User: How does an antibody grip a site where exposed hydrophobic side chains, many on loops, lie among charged ones? The target is a type II toxin-antitoxin system RelE/ParE family toxin from Actinomycetes.

Target sequence: MTYRAELSERVLGQLGNFPAEALDALVATMAEVIEYPADPLRTFPTGDPYVRRAEFGGLGLVTYVINDAQQTVTLTDVTWTG

Starting antibody Fv: VH: QVQLQESGPGLVKPSETLSLTCTVSGFSHVYLAIHWVRQAPGKGLEWLGVIDNLGDKVYNTPFTSRLTISVDTSKNQFSLKLSSVTAADTAVYYCARLTTTDISHWGQGTLVTVSS VL: EIVLTQSPDFQSVTPKEKVTITCRASQSVGKTLHWYQQKPDQSPKLLIKHASTLLSGIPSRFSGSGSGTDFTLTINSLEAEDAATYYCQQSYTDPLTFGQGTKLEIK

Structure prediction before any mutation:
Amino acid sequence: MTYRAELSERVLGQLGNFPAEALDALVATMAEVIEYPADPLRTFPTGDPYVRRAEFGGLGLVTYVINDAQQTVTLTDVTWTG
Amino acid sequence: QVQLQESGPGLVKPSETLSLTCTVSGFSHVYLAIHWVRQAPGKGLEWLGVIDNLGDKVYNTPFTSRLTISVDTSKNQFSLKLSSVTAADTAVYYCARLTTTDISHWGQGTLVTVSS
Amino acid sequence: EIVLTQSPDFQSVTPKEKVTITCRASQSVGKTLHWYQQKPDQSPKLLIKHASTLLSGIPSRFSGSGSGTDFTLTINSLEAEDAATYYCQQSYTDPLTFGQGTKLEIK
């Protein structure tokens, strides 16, 4: 069972400032993450069991919310330090 | 090369607190998560928890009342404290960068014995 | 918590023979099942990730298969250096859990 990724309005705004390499890395990372969105070896915890983070491209960090009922992963924040 | 090294006292008295430090070197990514795993003599591996360099953490459920994991990012040091120890806490303690996107790295492990 | 049960607990094996170790998960973990090798007085070493992907530098005599709840680690032609304890480990969700281990000895 594969989750679907969704972008929040905040993330849509943030991505407008990202270089192409960051966007490519984010897409590749999310394609991996949605298969097993709670995997502790690929994704990282927060204080909320339904909110996790993943590193992308070595320089980025994405935060997302897991909704098991809807089978969605909603990106709520992204950063890129490169 | 990423390198992890555990340190701490090898002997702890019952009811006291076990304290360990994991020092990480050679790491260049913006984000780092360190797992703590222990192994009682002759027994299997037991996951204790994970913490990242932002301070977010998860403890394995049996340990939530006794375990504190922390990070000092200025020193690249991760710490583990386990309170109210008994003989059942005697084990080799490992810190590890466990990942499927890269090579996983384990410290060498440090034996902690709980004895009077 | 997802329980992983390995079989056998112990096996004494003649060099060059084929060894099969199984791991059963108490619920589906998809392909998020990994295999470690641990030699005496050493840290565990990851051999296989995601059920079947062999890590760089690991001899091709090692292979893995399975999905869901039933997984197998195979050593096609055992060598003396393969005497060790082998653990499966799931990463479907926290807490991470390991199987109880399978100890291989050389006859």
């Amino acid at each position: 069972m594969t989750y679907r990724a969704e972008l929040s309005e905040r993330v849509l705004g943030q991505l407008g400032n990202f270089p192409a390499e960051a966007l490519d890395a984010l897409v590749a990372t999310m394609a991996e993450v949605i298969e097993y969105p709670a995997d502790p070896l690929r994704t990282f915890p927060t204080g909320d069991p339904y909110v996790r983070r993943a590193e992308f491209g070595g320089l980025g960090l994405v935060t997302y919310v897991i909704n098991d009922a809807q089978q969605t992963v909603t990106l709520t924040d992204v950063t890129w330090t490169g | 090369q990423v390198q992890l090294q555990e340190s701490g006292p090898g002997l702890v008295k019952p009811s006291e607190t076990l304290s360990l430090t994991c020092t990480v070197s050679g790491f260049s990514h913006v984000y780092l998560a360190i797992h703590w795993v222990r192994q009682a003599p002759g027994k299997g591996l037991e996951w204790l928890g994970v913490i990242d360099n932002l301070g977010d953490k998860v403890y394995n459920t049996p340990f939530t009342s006794r375990l504190t994991i922390s990070v000092d990012t200025s020193k690249n040091q991760f710490s583990l404290k386990l309170s109210s120890v008994t003989a059942a806490d005697t084990a080799v303690y490992y810190c590890a960068r466990l990942t499927t996107t890269d090579i996983s790295h384990w410290g060498q492990g440090t034996l902690v014995t709980v004895s009077s | 918590e997802i329980v992983l049960t390995q079989s056998p607990d112990f096996q004494s094996v003649t060099p060059k023979e084929k060894v099969t170790i199984t791991c059963r998960a108490s619920q589906s973990v998809g392909k998020t099942l990994h295999w470690y090798q641990q030699k005496p007085d050493q840290s565990p070493k990851l051999l296989i990730k995601h059920a079947s992907t062999l890590l760089s530098g690991i001899p091709s005599r090692f292979s893995g298969s399975g999905s869901g709840t039933d997984f197998t680690l195979t050593i096609n032609s055992l060598e003396a250096e393969d005497a060790a304890t082998y653990y499966c480990q799931q990463s479907y969700t926290d807490p991470l859990t390991f199987g109880q281990g399978t100890k291989l000895e050389i006859k």

Model: It has to cover the nonpolar surface while leaving nearby charges with water or a partner. Here, the structures and every verdict on stronger, weaker or unchanged binding come from computation, not measurement. Residues are numbered sequentially along each chain.

At the start, the heavy chain covers target F44, P45, L59 and L61, the light chain meets target Y36, D39, P40 and R52, and both surround target L41. Each step modifies the working design, meaning the best one so far.

User: Heavy L98, in CDR-H3, rests against target L41. What does L98->H do?

Model: It gives a far poorer predicted binder, with no reliable placement on the target. Histidine is flat and polar, and probably suits the contact with target L41 much less than leucine does.

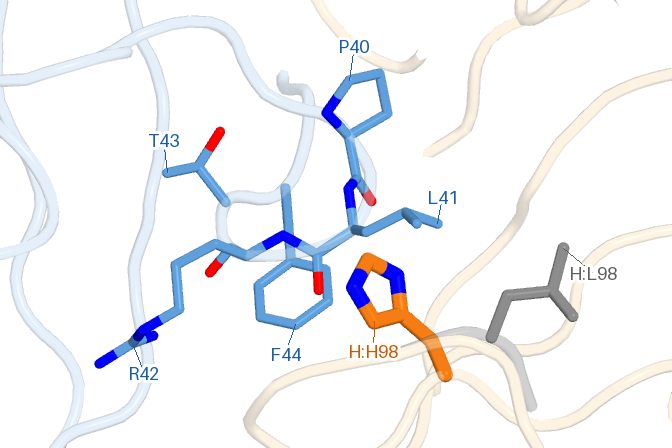
Heavy L98->H, overlaid on the earlier design's pose near target L41, R42 and F44, with the old side chain gray, the new one orange and target residues blue. The close-ups each come from a single predicted structure, whose polar contacts are dashed; the text goes by what most predictions agree on, which may be fewer bonds.

User: In the same loop, heavy T101 touches target R42. How about T101->S?

Model: The substitution is predicted to be deleterious. Serine still reaches target R42, so the contacts offer no clear explanation, though threonine's methyl group may add packing or steady the loop.

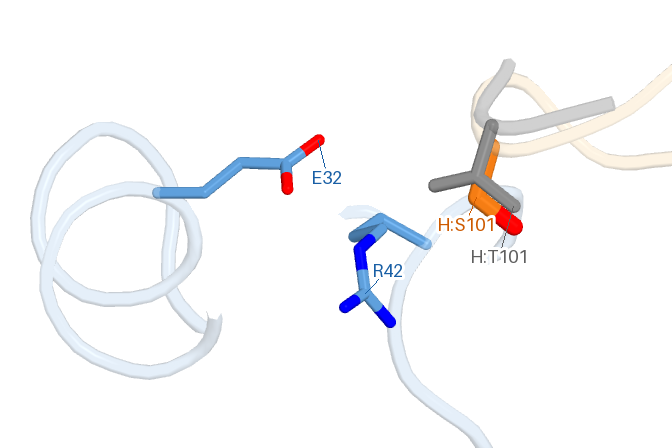
Heavy T101->S, with target E32 and R42.

User: What if heavy L98, against target L41, undergoes L98->M?

Model: The result is a poorer predicted binder. Methionine keeps the contact, which suggests that hydrophobicity alone is insufficient: a flexible, unbranched chain may fit less snugly than leucine.

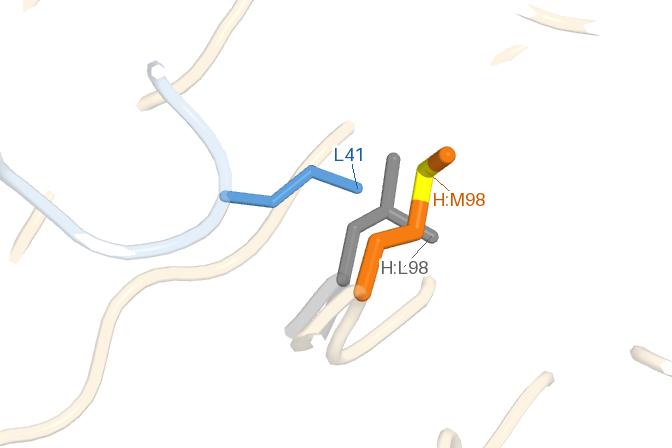
Heavy L98->M, with target L41.

User: Light L96, in CDR-L3, lies against target P40 and L41. What follows from L96->Y?

Model: It is predicted to be strongly deleterious. No dependable bound arrangement emerges, plausibly because tyrosine's ring and hydroxyl need more room than this nonpolar contact allows.

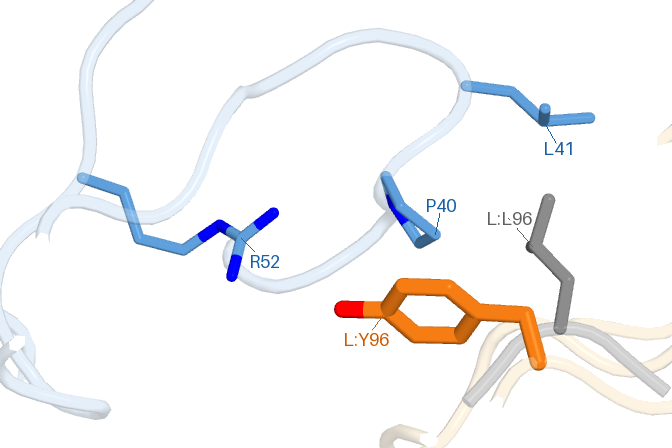
Light L96->Y, with target P40, L41 and R52.

User: Nearby, light D94 forms a salt bridge with target R52. And D94->N?

Model: This variant is a much poorer predicted binder, and its position on the target is uncertain. Asparagine keeps roughly the shape but removes the charge, so attraction to the arginine is probably what matters.

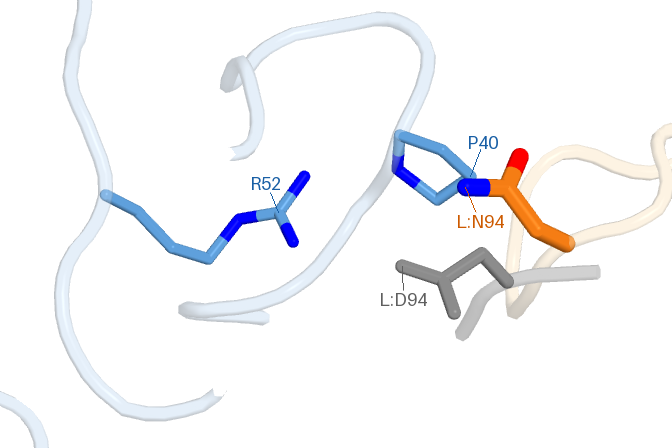
Light D94->N, with target P40 and R52.

User: Light T32, in CDR-L1, sits against target Y36. How does T32->V fare?

Model: The prediction is strongly deleterious, and the complex cannot be modelled with confidence. Valine is similar in size but has a methyl in place of the hydroxyl, hinting that polarity matters here, although no specific hydrogen bond is evident.

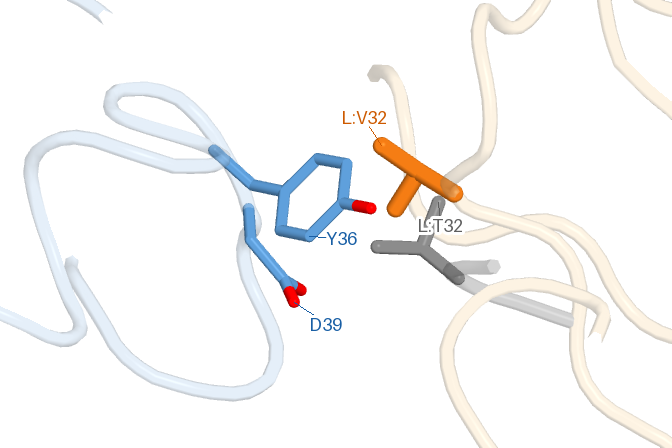
Light T32->V, with target Y36 and D39.

User: Heavy Y31, in CDR-H1, contacts target F44 and L61. What about Y31->F?

Model: That makes a better predicted binder, which becomes the working design. Phenylalanine keeps both contacts and also touches target E55. Without the hydroxyl, the ring may settle into this largely nonpolar patch at a lower cost in lost hydration.

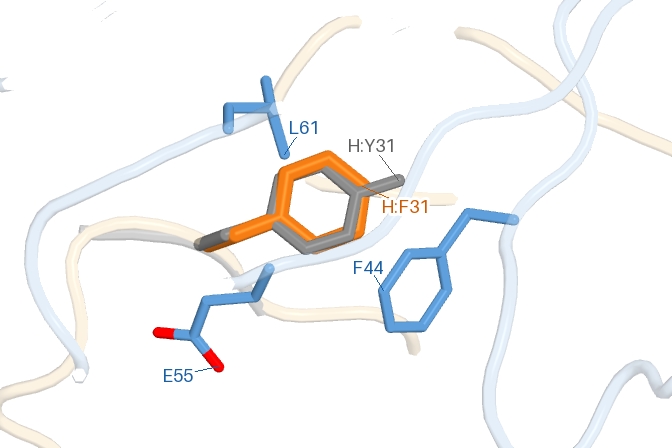
Heavy Y31->F, with target F44, E55 and L61.

User: Its neighbor, heavy L32, has no consistent contact with the target. What does L32->K do?

Model: It is predicted to be beneficial and is carried forward alongside heavy F31. The lysine only grazes target F44, but heavy H29 gains contact with target G58, and heavy F31 with target G60 and T81, while heavy L54 loses target R53. The benefit is probably indirect, through a reseating of CDR-H1.

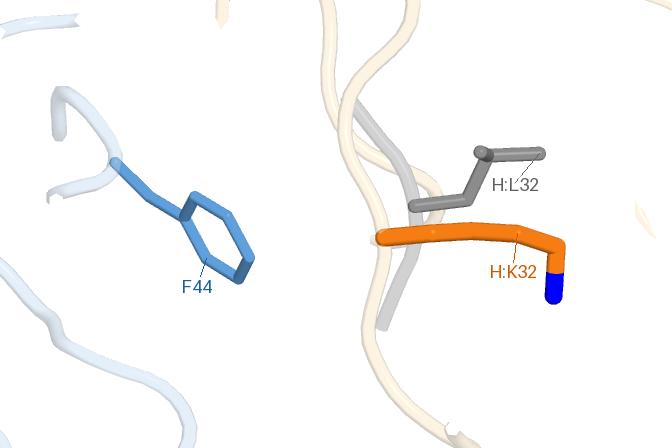
Heavy L32->K, with target F44.

User: Light D94 now touches target P40 as well as pairing with target R52. What happens with D94->R?

Model: A far poorer predicted binder results, without a trustworthy pose. A positive charge facing target R52 would replace attraction with repulsion. Together with the asparagine result, this argues for a negative charge here.

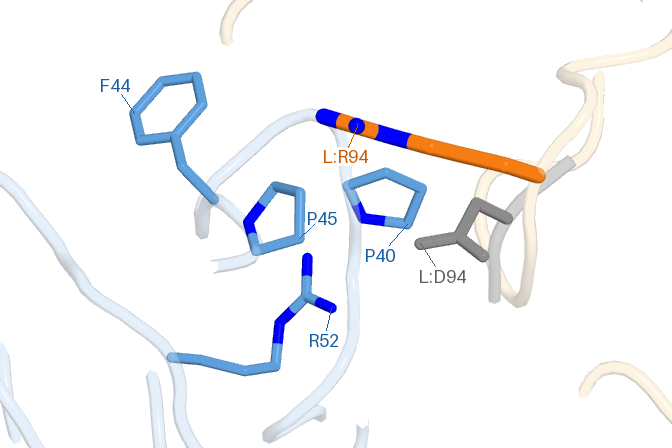
Light D94->R, with target P40, F44, P45 and R52.

User: Heavy V30 leans on target L59, and its backbone hydrogen-bonds to that of target G58. How about V30->T?

Model: This step is predicted to be strongly deleterious. Threonine loses both interactions and merely brushes target T81. Heavy H29 also stops packing against target E55, and heavy F31 against target T81. A hydroxyl probably suits the leucine contact poorly and unsettles the surrounding loop.

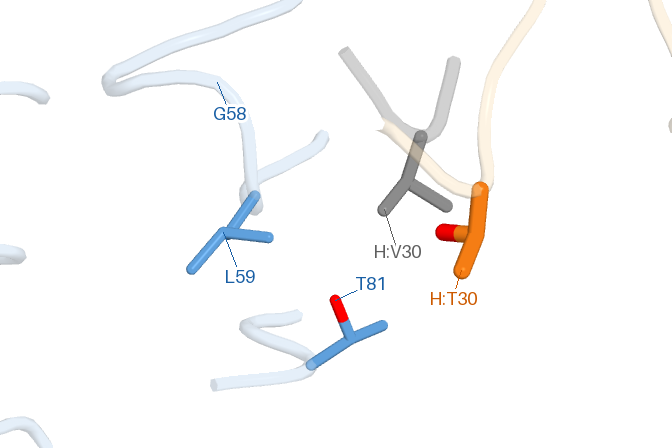
Heavy V30->T, with target G58, L59 and T81.

User: Suppose heavy V30->T, at that contact with target G58 and L59, comes with light T93->S, where threonine just skims target A38 and P40?

Model: The pair yields a much poorer predicted binder than the working design. Light S93 keeps the same faint contacts, while heavy T30 only grazes target G58 and T81. Heavy L54 regains target R53 and heavy R97 forms a salt bridge with target E55, but heavy F31 loses target T81. Given the previous step, heavy V30->T could account for the decline; the serine's own effect is unresolved.

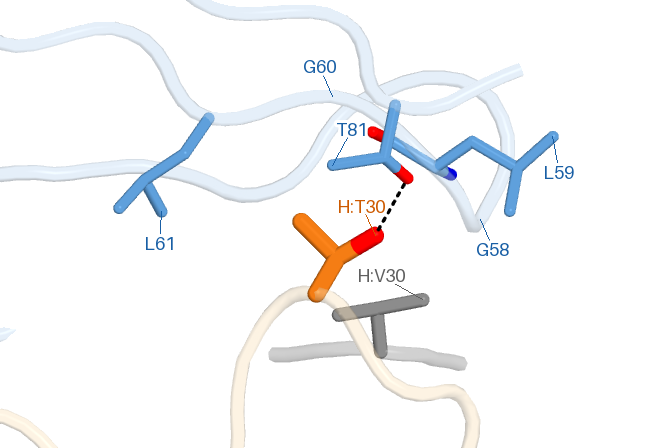
Heavy V30->T, with target G58, L59, G60, L61 and T81.

User: Returning to heavy L98 and its contact with target L41, what does L98->Y give?

Model: Tyrosine is predicted to be highly deleterious, leaving the binding geometry uncertain. Its ring may crowd the space. With histidine and methionine also unfavorable, the position seems to prefer leucine's branched, nonpolar shape.

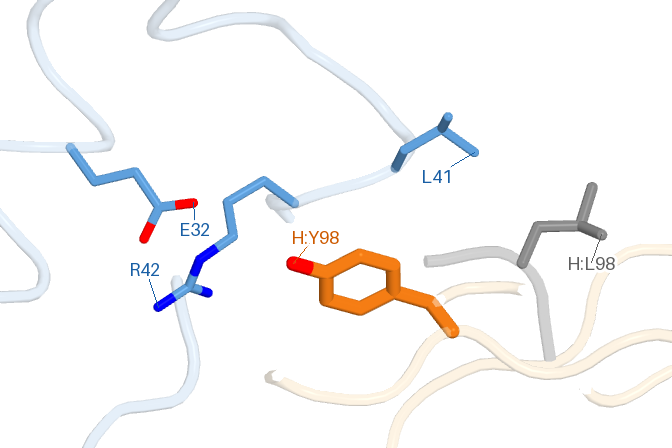
Heavy L98->Y, overlaid on the earlier design's pose, with target E32, L41 and R42.

User: And at light T32, against target Y36, what about T32->Y?

Model: It is a far poorer predicted binder. The tyrosine touches target Y36 and D39, heavy L54 meets target R53, and salt bridges join heavy R97 to target E55 and light K31 to target E35. However, heavy H29 loses its hydrogen bond and packing with target E55, and heavy F31 loses target G60. The bulky ring may shift the whole Fv, so new contacts need not mean improvement. Considering valine too, this position appears to want something both small and polar.

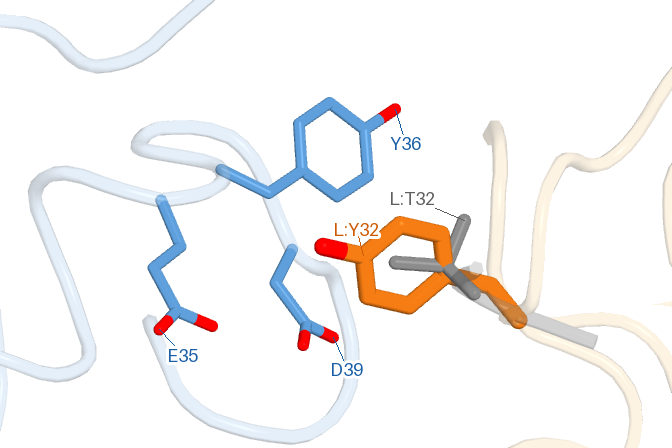
Light T32->Y, with target E35, Y36 and D39.

User: Light V29, in CDR-L1, makes only glancing contact with target Y36. What does V29->L do?

Model: It is predicted to be about neutral, and the working design keeps valine. Leucine's contact is equally marginal, so a conservative change here probably alters little that the target encounters.

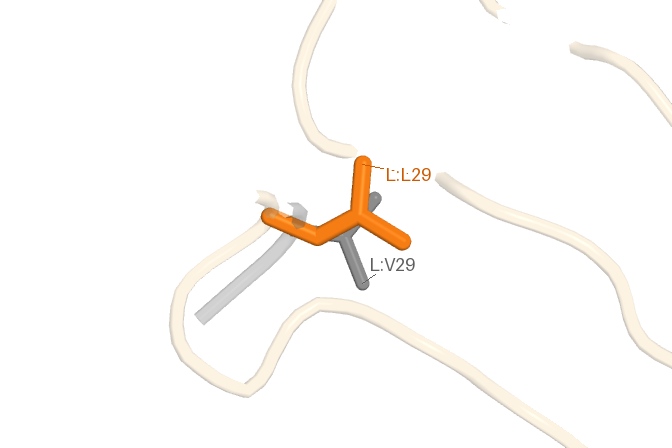
Light V29->L, with no target residue near enough to be drawn.

User: Light G30 also scarcely reaches target Y36. How about G30->T?

Model: The predicted effect is strongly deleterious. Threonine still only grazes target Y36, but light K31 loses its backbone hydrogen bond to that residue and light Y92 loses its packing against it. Glycine may permit a loop shape or close approach that a branched side chain prevents.

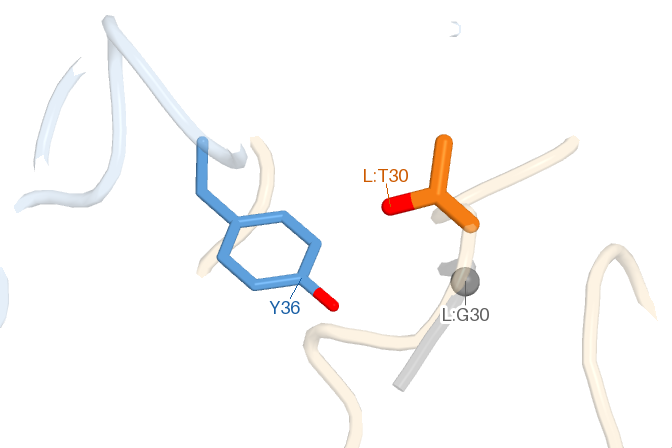
Light G30->T, with target Y36.

User: Light K31 makes that backbone hydrogen bond to target Y36. What comes of K31->D?

Model: It produces a much poorer predicted binder that cannot be placed reliably. A backbone bond alone does not explain this. Aspartate might disturb the loop or be repelled by acidic target residues such as E35.

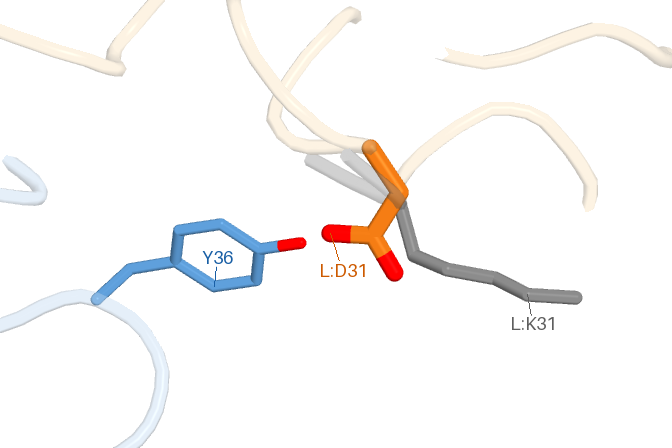
Light K31->D, with target Y36.

User: Heavy H29 hydrogen-bonds to target E55 and lies against target E55 and G58, while heavy D52, in CDR-H2, touches target F44. What do H29->Y and D52->T do together?

Model: They make a better predicted binder, and both are kept. Heavy Y29 packs against target E55 and G58 without the hydrogen bond, heavy T52 reaches target P45 as well as F44, and heavy F31 loses target F44. A broader ring at one position and the removal of a charge beside nonpolar residues at the other could each help, but their contributions cannot be separated.

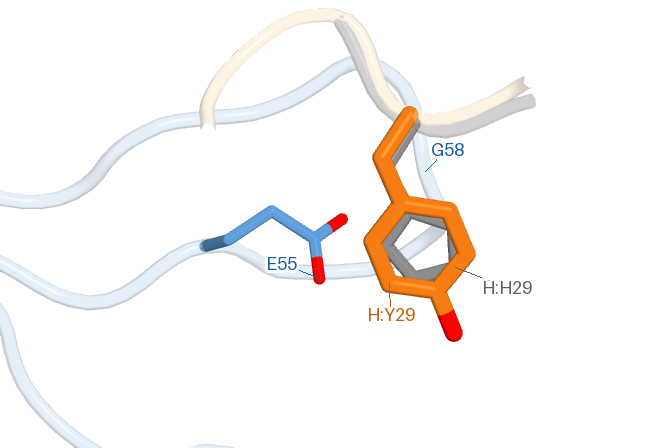
Heavy H29->Y, with target E55 and G58.

User: Which design comes out best overall?

Model: The one carrying heavy H29->Y, Y31->F, L32->K and D52->T, with the light chain unchanged. It is a far better predicted binder than the start, and its interface is modelled with confidence.

Final design: VH: QVQLQESGPGLVKPSETLSLTCTVSGFSYVFKAIHWVRQAPGKGLEWLGVITNLGDKVYNTPFTSRLTISVDTSKNQFSLKLSSVTAADTAVYYCARLTTTDISHWGQGTLVTVSS VL: EIVLTQSPDFQSVTPKEKVTITCRASQSVGKTLHWYQQKPDQSPKLLIKHASTLLSGIPSRFSGSGSGTDFTLTINSLEAEDAATYYCQQSYTDPLTFGQGTKLEIK

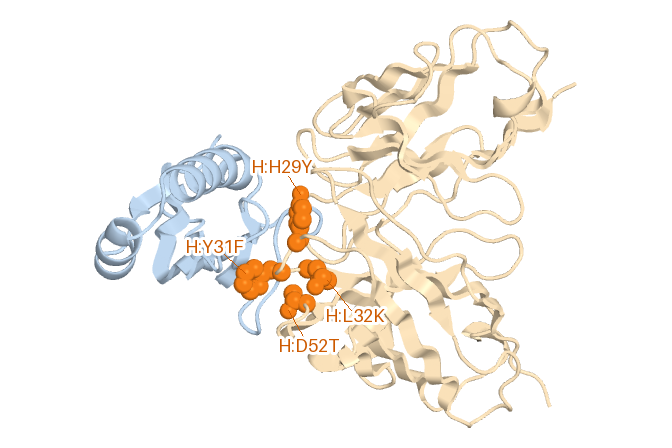
The whole final complex, with the target pale blue, the binder pale orange and side chains that differ from the start as orange spheres.

User: So what does this target want from a binder?

Model: The predictions favor leucines at heavy 98 and light 96 around target L41, a negative charge at light 94 facing target R52, and threonine over serine at heavy 101 beside target R42. Around target Y36, they favor keeping light G30, K31 and the small, polar T32. The salt bridge from heavy D56 to target R53 and the hydrogen bond from light S91 to target D39 are also present in the final model, though no step tests them.

The predicted gains lie in the first two heavy loops. Nonpolar heavy V30 and F31 suit the patch around target L59 and L61, heavy K32 seems to help indirectly, and heavy Y29 and T52 are favored as a pair, lying against target E55 and G58, and target F44 and P45, respectively.

The predictions argue against rings replacing the leucines around target L41, removing or reversing the charge at light 94, an acid at light 31, a hydroxyl at heavy 30, and added bulk at light 30 or 32. Even a swap of nearly equal size can sharply lower predicted binding when its polarity does not suit the site.